The target is an HU family DNA-binding protein from Chloroflexota.

Target sequence: MNHRQTIREISKRLPRLKRRDIAEVLEVMTELWLDELAQPGQTVTVADLGKLVVEVQNFHSGGTVQQRLQQKYGSRAPRTLKRIYVRFRPTAKFREAIQAASIEEGLAE

Starting binder sequence: SEKERFKKRLIALGANLAMNTHLAHPDADEVEVDIYYDEDELRPPLVIIRVRRGKKVEVVAIYDDEEILKMLQ

Predicted starting complex, target first:
């Protein structure tokens, strides 16, 4: 489900709203979410859709990540790394909507 | 700051990748995106995306810095 599909689906359910206005609301919503997620330890709960969690951590040396960086960059491998960990956990309602769309698309040839 | 703006761009990318990956894997319980970046050079050297289905975790994408920089365009 991409941005254009989201605008189309909202427009179907709210036909009195212009698509431009729907797009503007989604843009403002995205800006608000990014401002919140940029704060340490903050989360964004998208009503009935899911939860975004963002953590920023110092990179711990070792493991396969370090090996891949050493292979690619050699002596230029970064000395100071950060890890941004983004987790999205959808609601059951969101998952049901996605699964229903996938089944319908498979049948609607 | 420049560091904070770059961090916000990477967070936005991570959120987009997490949601887009979930659309491609509708049966997944959760999507996890790891972004490793150089704070001093403002470069993302590596991204790893995992999907969780119950107790199983699968790596579904690994992007290098060239691919990530194109995504940030």
């Amino acid at each position: 489900m991409n941005h254009r599909q989201t605008i189309r689906e909202i427009s179907k359910r709210l036909p009195r709203l212009k698509r431009r206005d729907i797009a503007e609301v989604l843009e403002v919503m995205t800006e608000l979410w990014l401002d919140e997620l940029a704060q340490p330890g903050q989360t964004v709960t998208v009503a009935d859709l899911g939860k975004l969690v963002v953590e920023v951590q110092n990179f711990h040396s070792g493991g396969t990540v370090q090996q891949r960086l050493q292979q690619k960059y050699g002596s230029r491998a970064p000395r100071t790394l950060k890890r941004i960990y983004v987790r999205f956990r959808p609601t059951a309602k969101f998952r049901e909507a996605i699964q229903a769309a996938s089944i319908e698309e498979g049948l609607a040839e | 700051s420049e560091k904070e703006r770059f961090k916000k761009r990477l967070i936005a990318l991570g959120a987009n990748l997490a949601m887009n990956t979930h659309l491609a894997h509708p049966d997944a319980d959760e999507v996890e995106v790891d972004i490793y970046y150089d704070e001093d050079e403002l470069r993302p050297p590596l991204v790893i995306i995992r999907v969780r289905r119950g107790k199983k975790v699968e790596v579904v994408a690994i992007y290098d810095d060239e691919e990530i920089l194109k995504m940030l365009q």

All structures and outcomes here are computed predictions, not laboratory measurements.

## Variant 1

D38E/P45L/D65E is predicted to come out ahead of the starting design. Leu45, on the binder's second strand, keeps the proline's contact with target Tyr73 and trades Leu69 for Pro78 and Leu81. Binder Glu38 still touches Pro78, while Glu65 retains a hydrogen bond to Tyr73 but loses the salt bridge to target Lys72. The leucine's nonpolar reach may help, although its effect is not isolated. This variant becomes the reference.

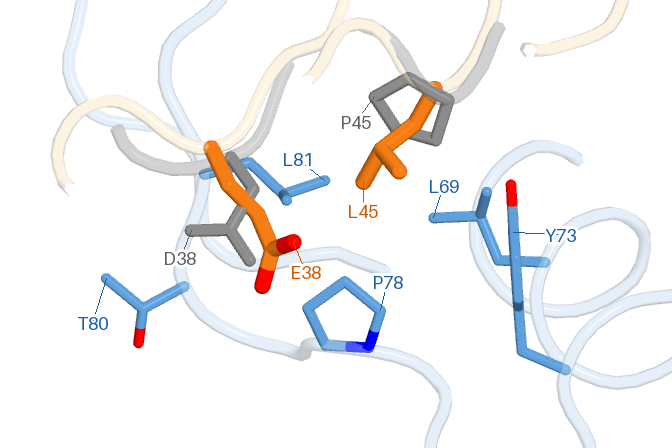
P45L and D38E near target Leu69, Tyr73, Pro78 and Leu81, with old side chains gray, new ones orange and target residues blue. Here and below, any dashes link polar atoms that lie close in one sampled model; some don't hold up in repeat predictions, and the text doesn't count them.

## Variant 2

With K7D, the computed outcome for binding is no change. The first-helix lysine rests against target Val56, whereas the shorter aspartate only grazes Lys82 and Ile84. The Val56 contact appears dispensable, and the reference stands.

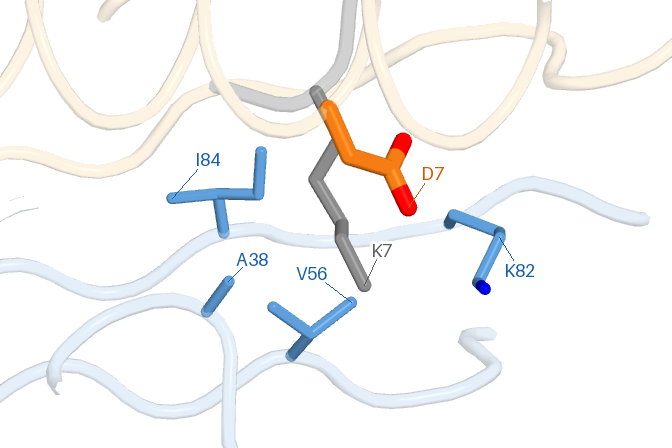
K7D beside target Val56, Lys82 and Ile84.

## Variant 3

The sequence containing G14E/A18F/E30K is modelled to bind about as tightly as the reference, in a shifted pose. On the first helix, Glu14 reaches target Val54 and Ile84 through Val86, hydrogen bonding to the Val86 backbone, and Phe18 also meets Val86. On the first strand, Lys30 gives up the glutamate's salt bridges to target Arg87 and Arg89. Gains and losses may cancel, and none of the replacements is retained.

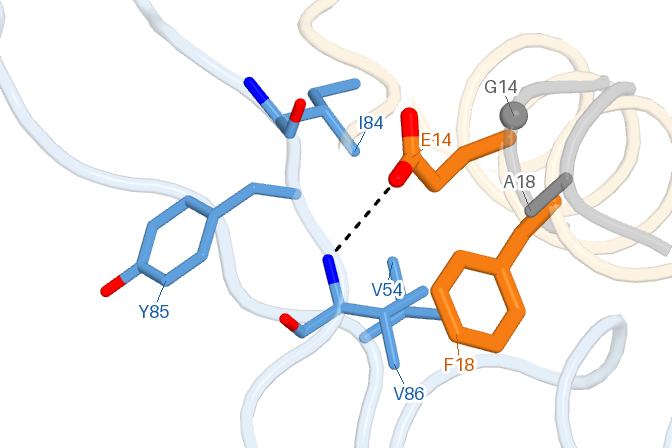
G14E and A18F near target Val54, Ile84, Tyr85 and Val86, with the old binder overlaid on the new pose.

## Variant 4

The L10M/E32D/E39P variant is predicted to be no different from the reference in binding. Binder Met10 covers target Ile84 as leucine does. Asp32 keeps its hydrogen bond to target Tyr85 and adds a salt bridge to Arg87, while loop residue Pro39 touches target Leu81 as well as Lys82. The added contacts bring no evident benefit, and the reference is kept.

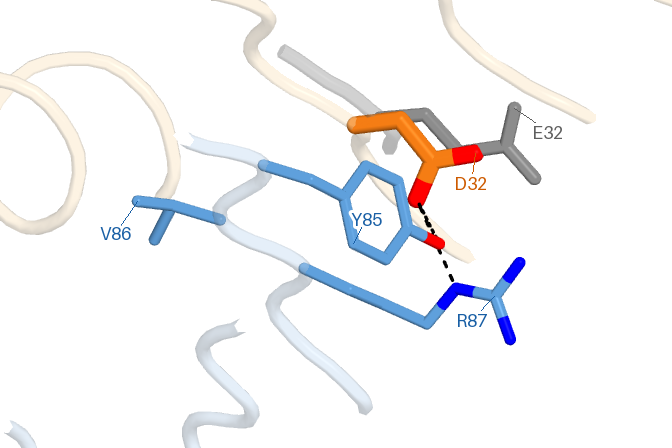
E32D beside target Tyr85 and Arg87.

## Variant 5

Following E30Y/Y36D/L45W, the binder is expected to hold the target less tightly. Tyr30 lies against target Arg87 and Arg89 but cannot form salt bridges. Asp36, on the first strand, pairs with target Arg83 but loses the tyrosine's contact with Val65, and Trp45 adds target Leu69. Lost aromatic packing at position 36 may contribute to the decline, and the variant is dropped.

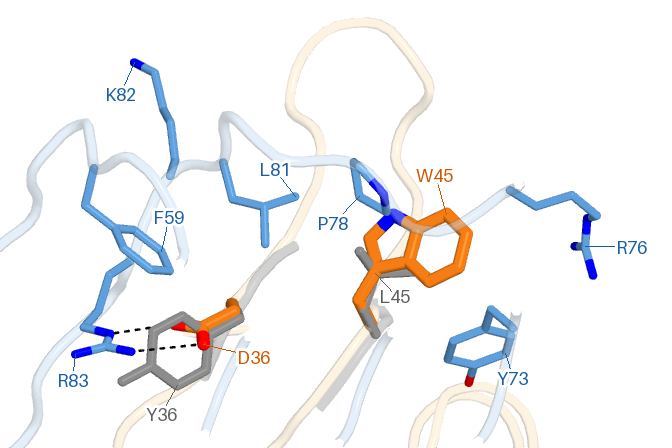
L45W and Y36D among target Phe59, Tyr73, Pro78, Leu81 and Arg83.

## Variant 6

For E30V/E38Y/E39Y, the model indicates impaired binding. Binder Val30 touches target Arg87 but loses both salt bridges. Tyr38 adds target Leu81, Tyr39 stays on Lys82, and binder Leu45 leaves Pro78. Removing three acidic side chains plausibly weakens attraction to this basic surface, so far as the combined result can show. The reference stands.

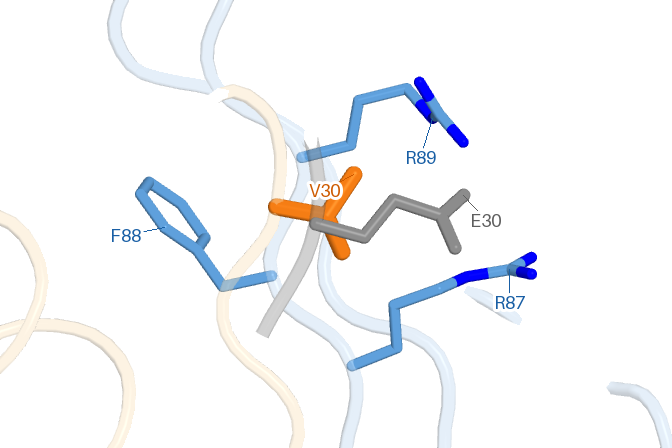
E30V beside target Arg87 and Arg89.

## Variant 7

If tested, A28R should come out level with the reference, according to the model. The binder's loop alanine makes a backbone hydrogen bond to target Arg95, which the new arginine scarcely contacts. That bond seems to matter little, and Ala28 stays.

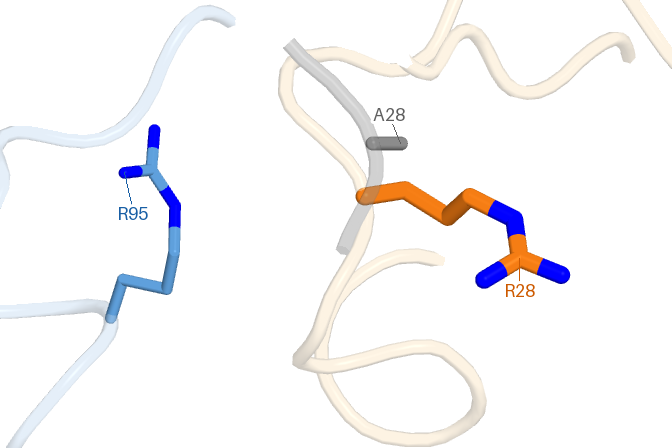
A28R beside target Arg95.

## Variant 8

The replacements V33A/Y37F/L46N give a predicted decline in binding. Binder Ala33 and Phe37 preserve the backbone hydrogen bonds to target Val86 and Lys82. On the second strand, polar Asn46 loses the leucine's packing against target Val65 and only brushes Arg68. That loss is a plausible cause, though the smaller Ala33 could also loosen the binder's fold. The variant is discarded.

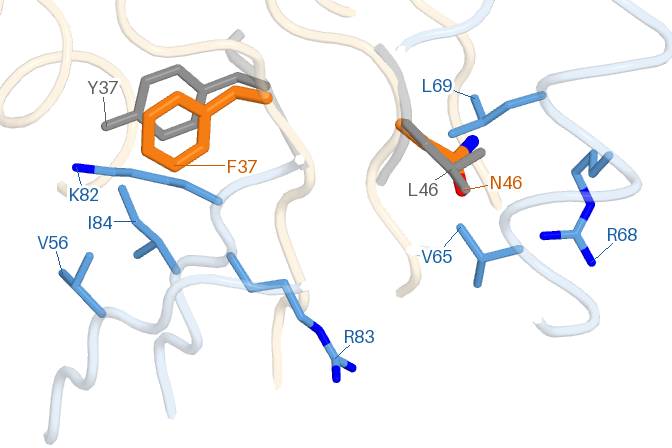
Y37F and L46N near target Val65, Arg68, Lys82, Arg83 and Ile84.

## Variant 9

The sequence containing K7T/I11V/Y36R is modelled to bind far more loosely. Binder Thr7 leaves target Val56, and Val11 exchanges Ala38 for Leu34. Arg36 loses target Val65 and puts a positive charge near Arg83, whose salt bridge with binder Asp34 disappears. Since variant 2 tolerates losing Val56, the repulsion and altered packing at positions 36 and 11 are likelier causes. The reference is kept.

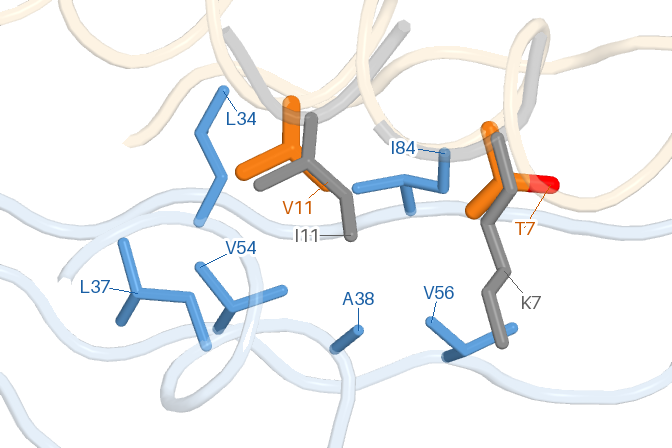
I11V and K7T near target Leu34, Ala38, Val54, Val56 and Ile84.

## Variant 10

The I11N variant is a weaker predicted binder than the reference. Ile11, on the first helix, sits among target Leu37, Ala38, Val54 and Ile84, while asparagine makes only glancing contact with the last two. This single replacement suggests that the patch needs a hydrophobic partner, and Ile11 stays.

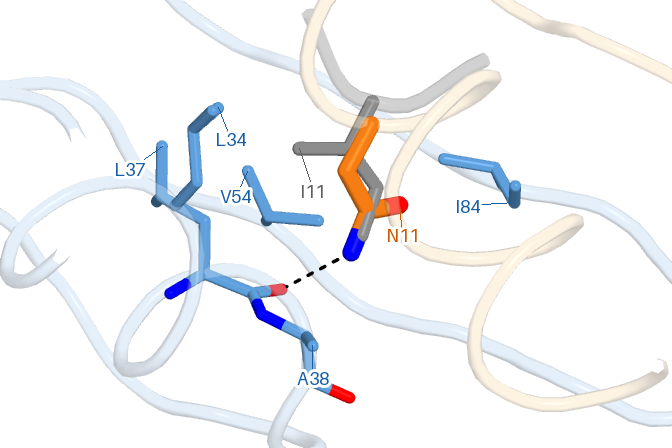
I11N near target Leu37, Ala38, Val54 and Ile84.

## Variant 11

Following H22F, the binder is expected to hold the target more tightly. Histidine, on the first helix, contacts target Phe88 and Pro90. Phenylalanine keeps these and extends to Phe94, Arg95 and Ile98, while binder Met19 also gains Phe94. The larger, nonpolar ring probably fills this largely hydrophobic pocket better. This variant becomes the reference.

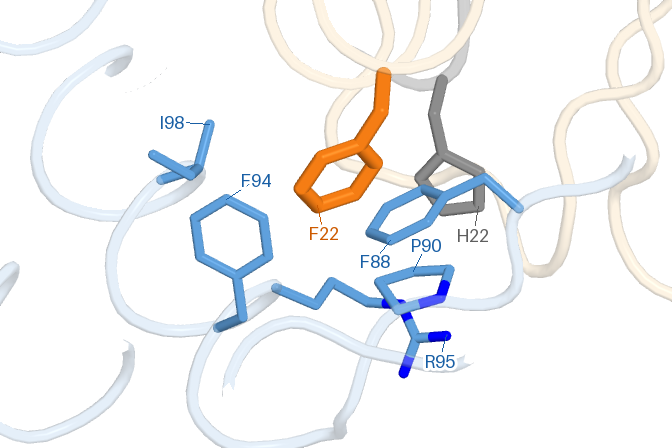
H22F among target Phe88, Pro90, Phe94, Arg95 and Ile98.

## Variant 12

For R43A, the model indicates essentially unaltered binding. The arginine, on the binder's second strand, only skims target Tyr73, and alanine has no stable contact. There is apparently little to lose here, and Arg43 is retained.

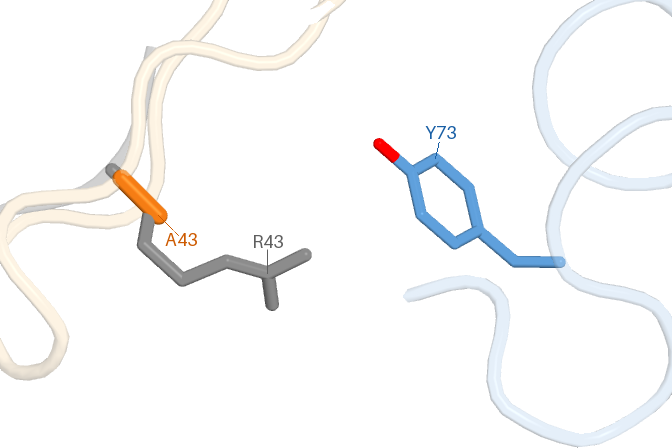
R43A near target Tyr73.

## Variant 13

L23I is predicted to come out level with the reference. Both hydrophobic isomers pack against target Ile98 from the first helix. Binder Asp29 loses its salt bridge to target Arg95 while Pro26 gains a backbone hydrogen bond to it, with no clear net effect. Leu23 stays.

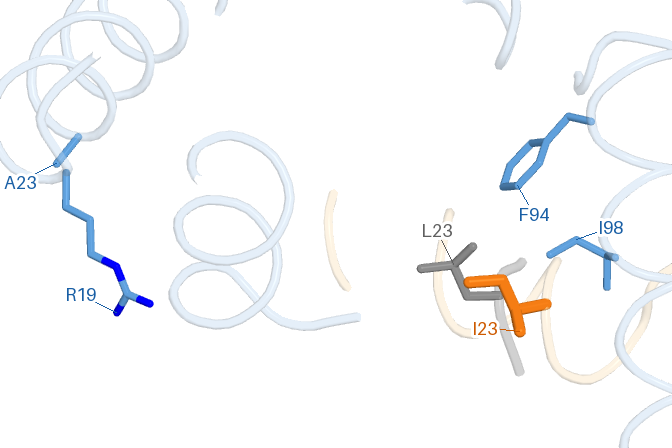
L23I near target Phe94 and Ile98.

## Variant 14

With F22P/E38F/E65Q, the computed outcome is a steep decline in binding. Binder Pro22 keeps target Phe88 and Phe94 but loses Pro90, Arg95 and Ile98, and proline may also distort the helix. Phe38 leaves target Pro78, while Gln65 remains at Tyr73. Given variant 11, the underfilled pocket is a likely contributor, and the reference stands.

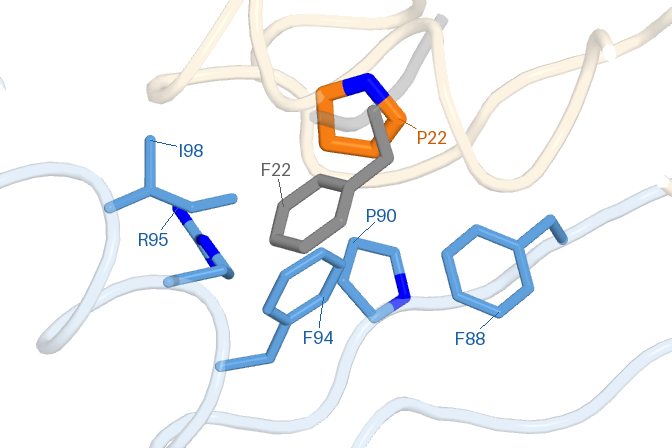
F22P among target Phe88, Pro90, Phe94, Arg95 and Ile98.

## Variant 15

The sequence containing K8E/L10T/E32H is modelled to bind much more loosely, in a different pose. Binder position 8 has no stable contact before or after, and Thr10 loses the leucine's hold on target Ile84. His32 forms backbone hydrogen bonds with target Ile84 and Val86, previously the partners of binder Ile35 and Val33. This suggests disturbed strand pairing, though no one replacement can be blamed. The variant is dropped.

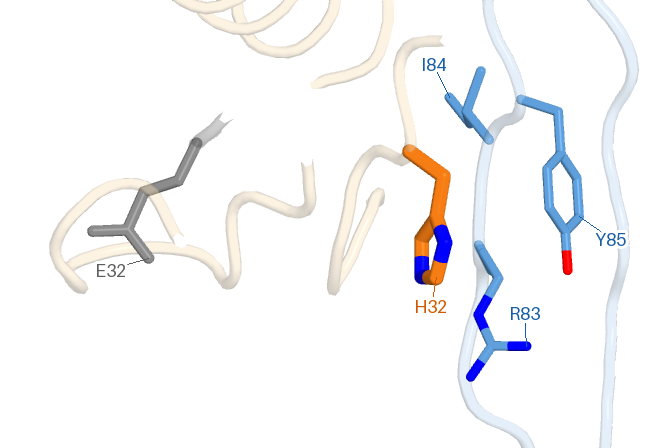
E32H near target Arg83, Ile84 and Tyr85, with the old binder overlaid on the new pose.

## Variant 16

The E39D/I62R/D64S variant is a far weaker predicted binder, and the model cannot place it reliably. In the reference, binder Glu39 touches target Lys82, third-strand Ile62 packs against Arg68, and loop residue Asp64 pairs with Lys72. Arg62 could repel Arg68, and Ser64 cannot form the salt bridge, but without a dependable pose these explanations are tentative. The reference is kept.

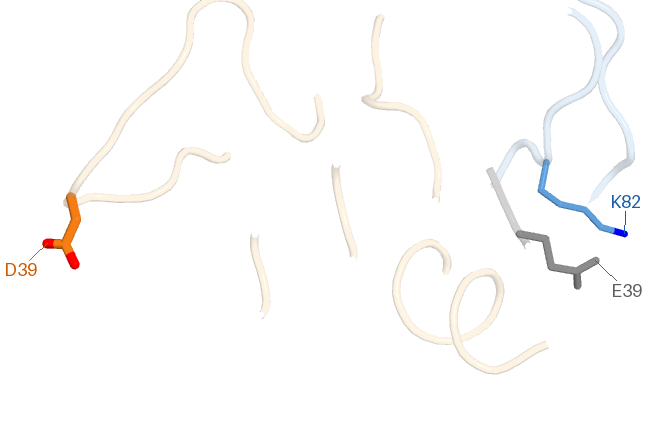
E39D near target Lys82, with the variant overlaid on the earlier design's pose.

## Variant 17

Following A15V, the binder is expected to bind about as tightly as the reference. The first-helix alanine lightly touches target Leu52 and Val86, and valine packs against Leu52. The extra bulk is accommodated without clear benefit, so Ala15 stays.

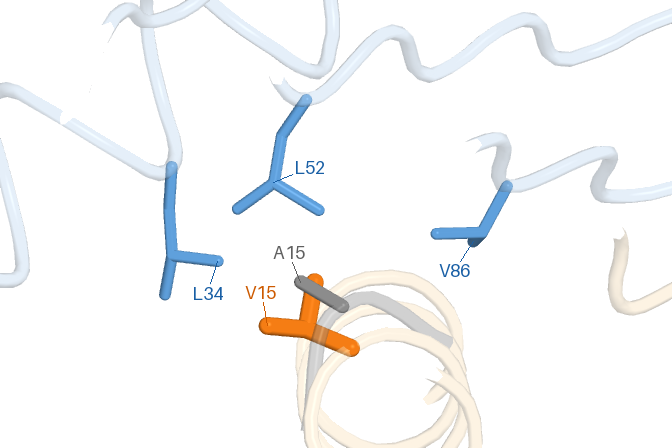
A15V near target Leu52 and Val86.

## Design and target preferences

The best design is variant 11, which carries H22F/D38E/P45L/D65E. It has a confidently modelled interface and is predicted to bind far better than the starting design.

Final sequence: SEKERFKKRLIALGANLAMNTFLAHPDADEVEVDIYYEEDELRPLLVIIRVRRGKKVEVVAIYDEEEILKMLQ

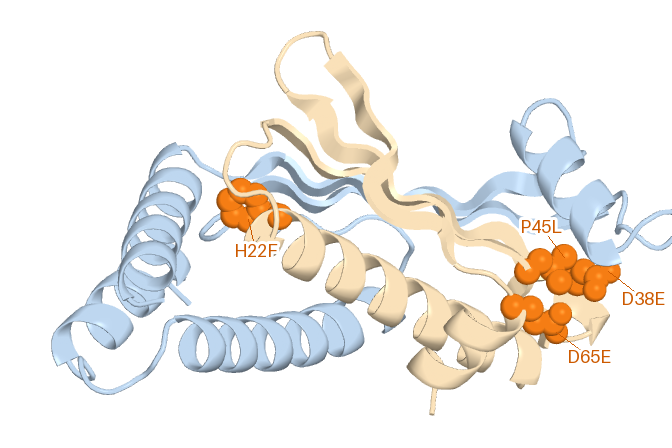
The final complex, with the target pale blue, the binder pale orange and side chains that differ from the start as orange spheres.

The predictions favor a binder whose first strand, through Val31, Val33, Ile35 and Tyr37, pairs backbone to backbone with the target strand from Lys82 to Phe88. Hydrophobic side chains flank this pairing. Single replacements support phenylalanine at binder position 22, in the pocket between target Phe88 and Ile98, and isoleucine over asparagine at position 11, against Val54 and Ile84. Combined replacements suggest keeping binder Tyr36 and Leu46 against target Val65, and Leu45 near Tyr73 and Pro78.

Acidic residues at binder positions 30, 34 and 64 complement target Arg87, Arg83 and Lys72, although none is shown to be essential. Positions 7, 15, 23, 28 and 43 tolerate the replacements tried. The predictions argue against a polar residue at 11 and, less directly, against polar residues at 10 and 46, proline at 22, either charge at 36, and arginine at 62 facing target Arg68.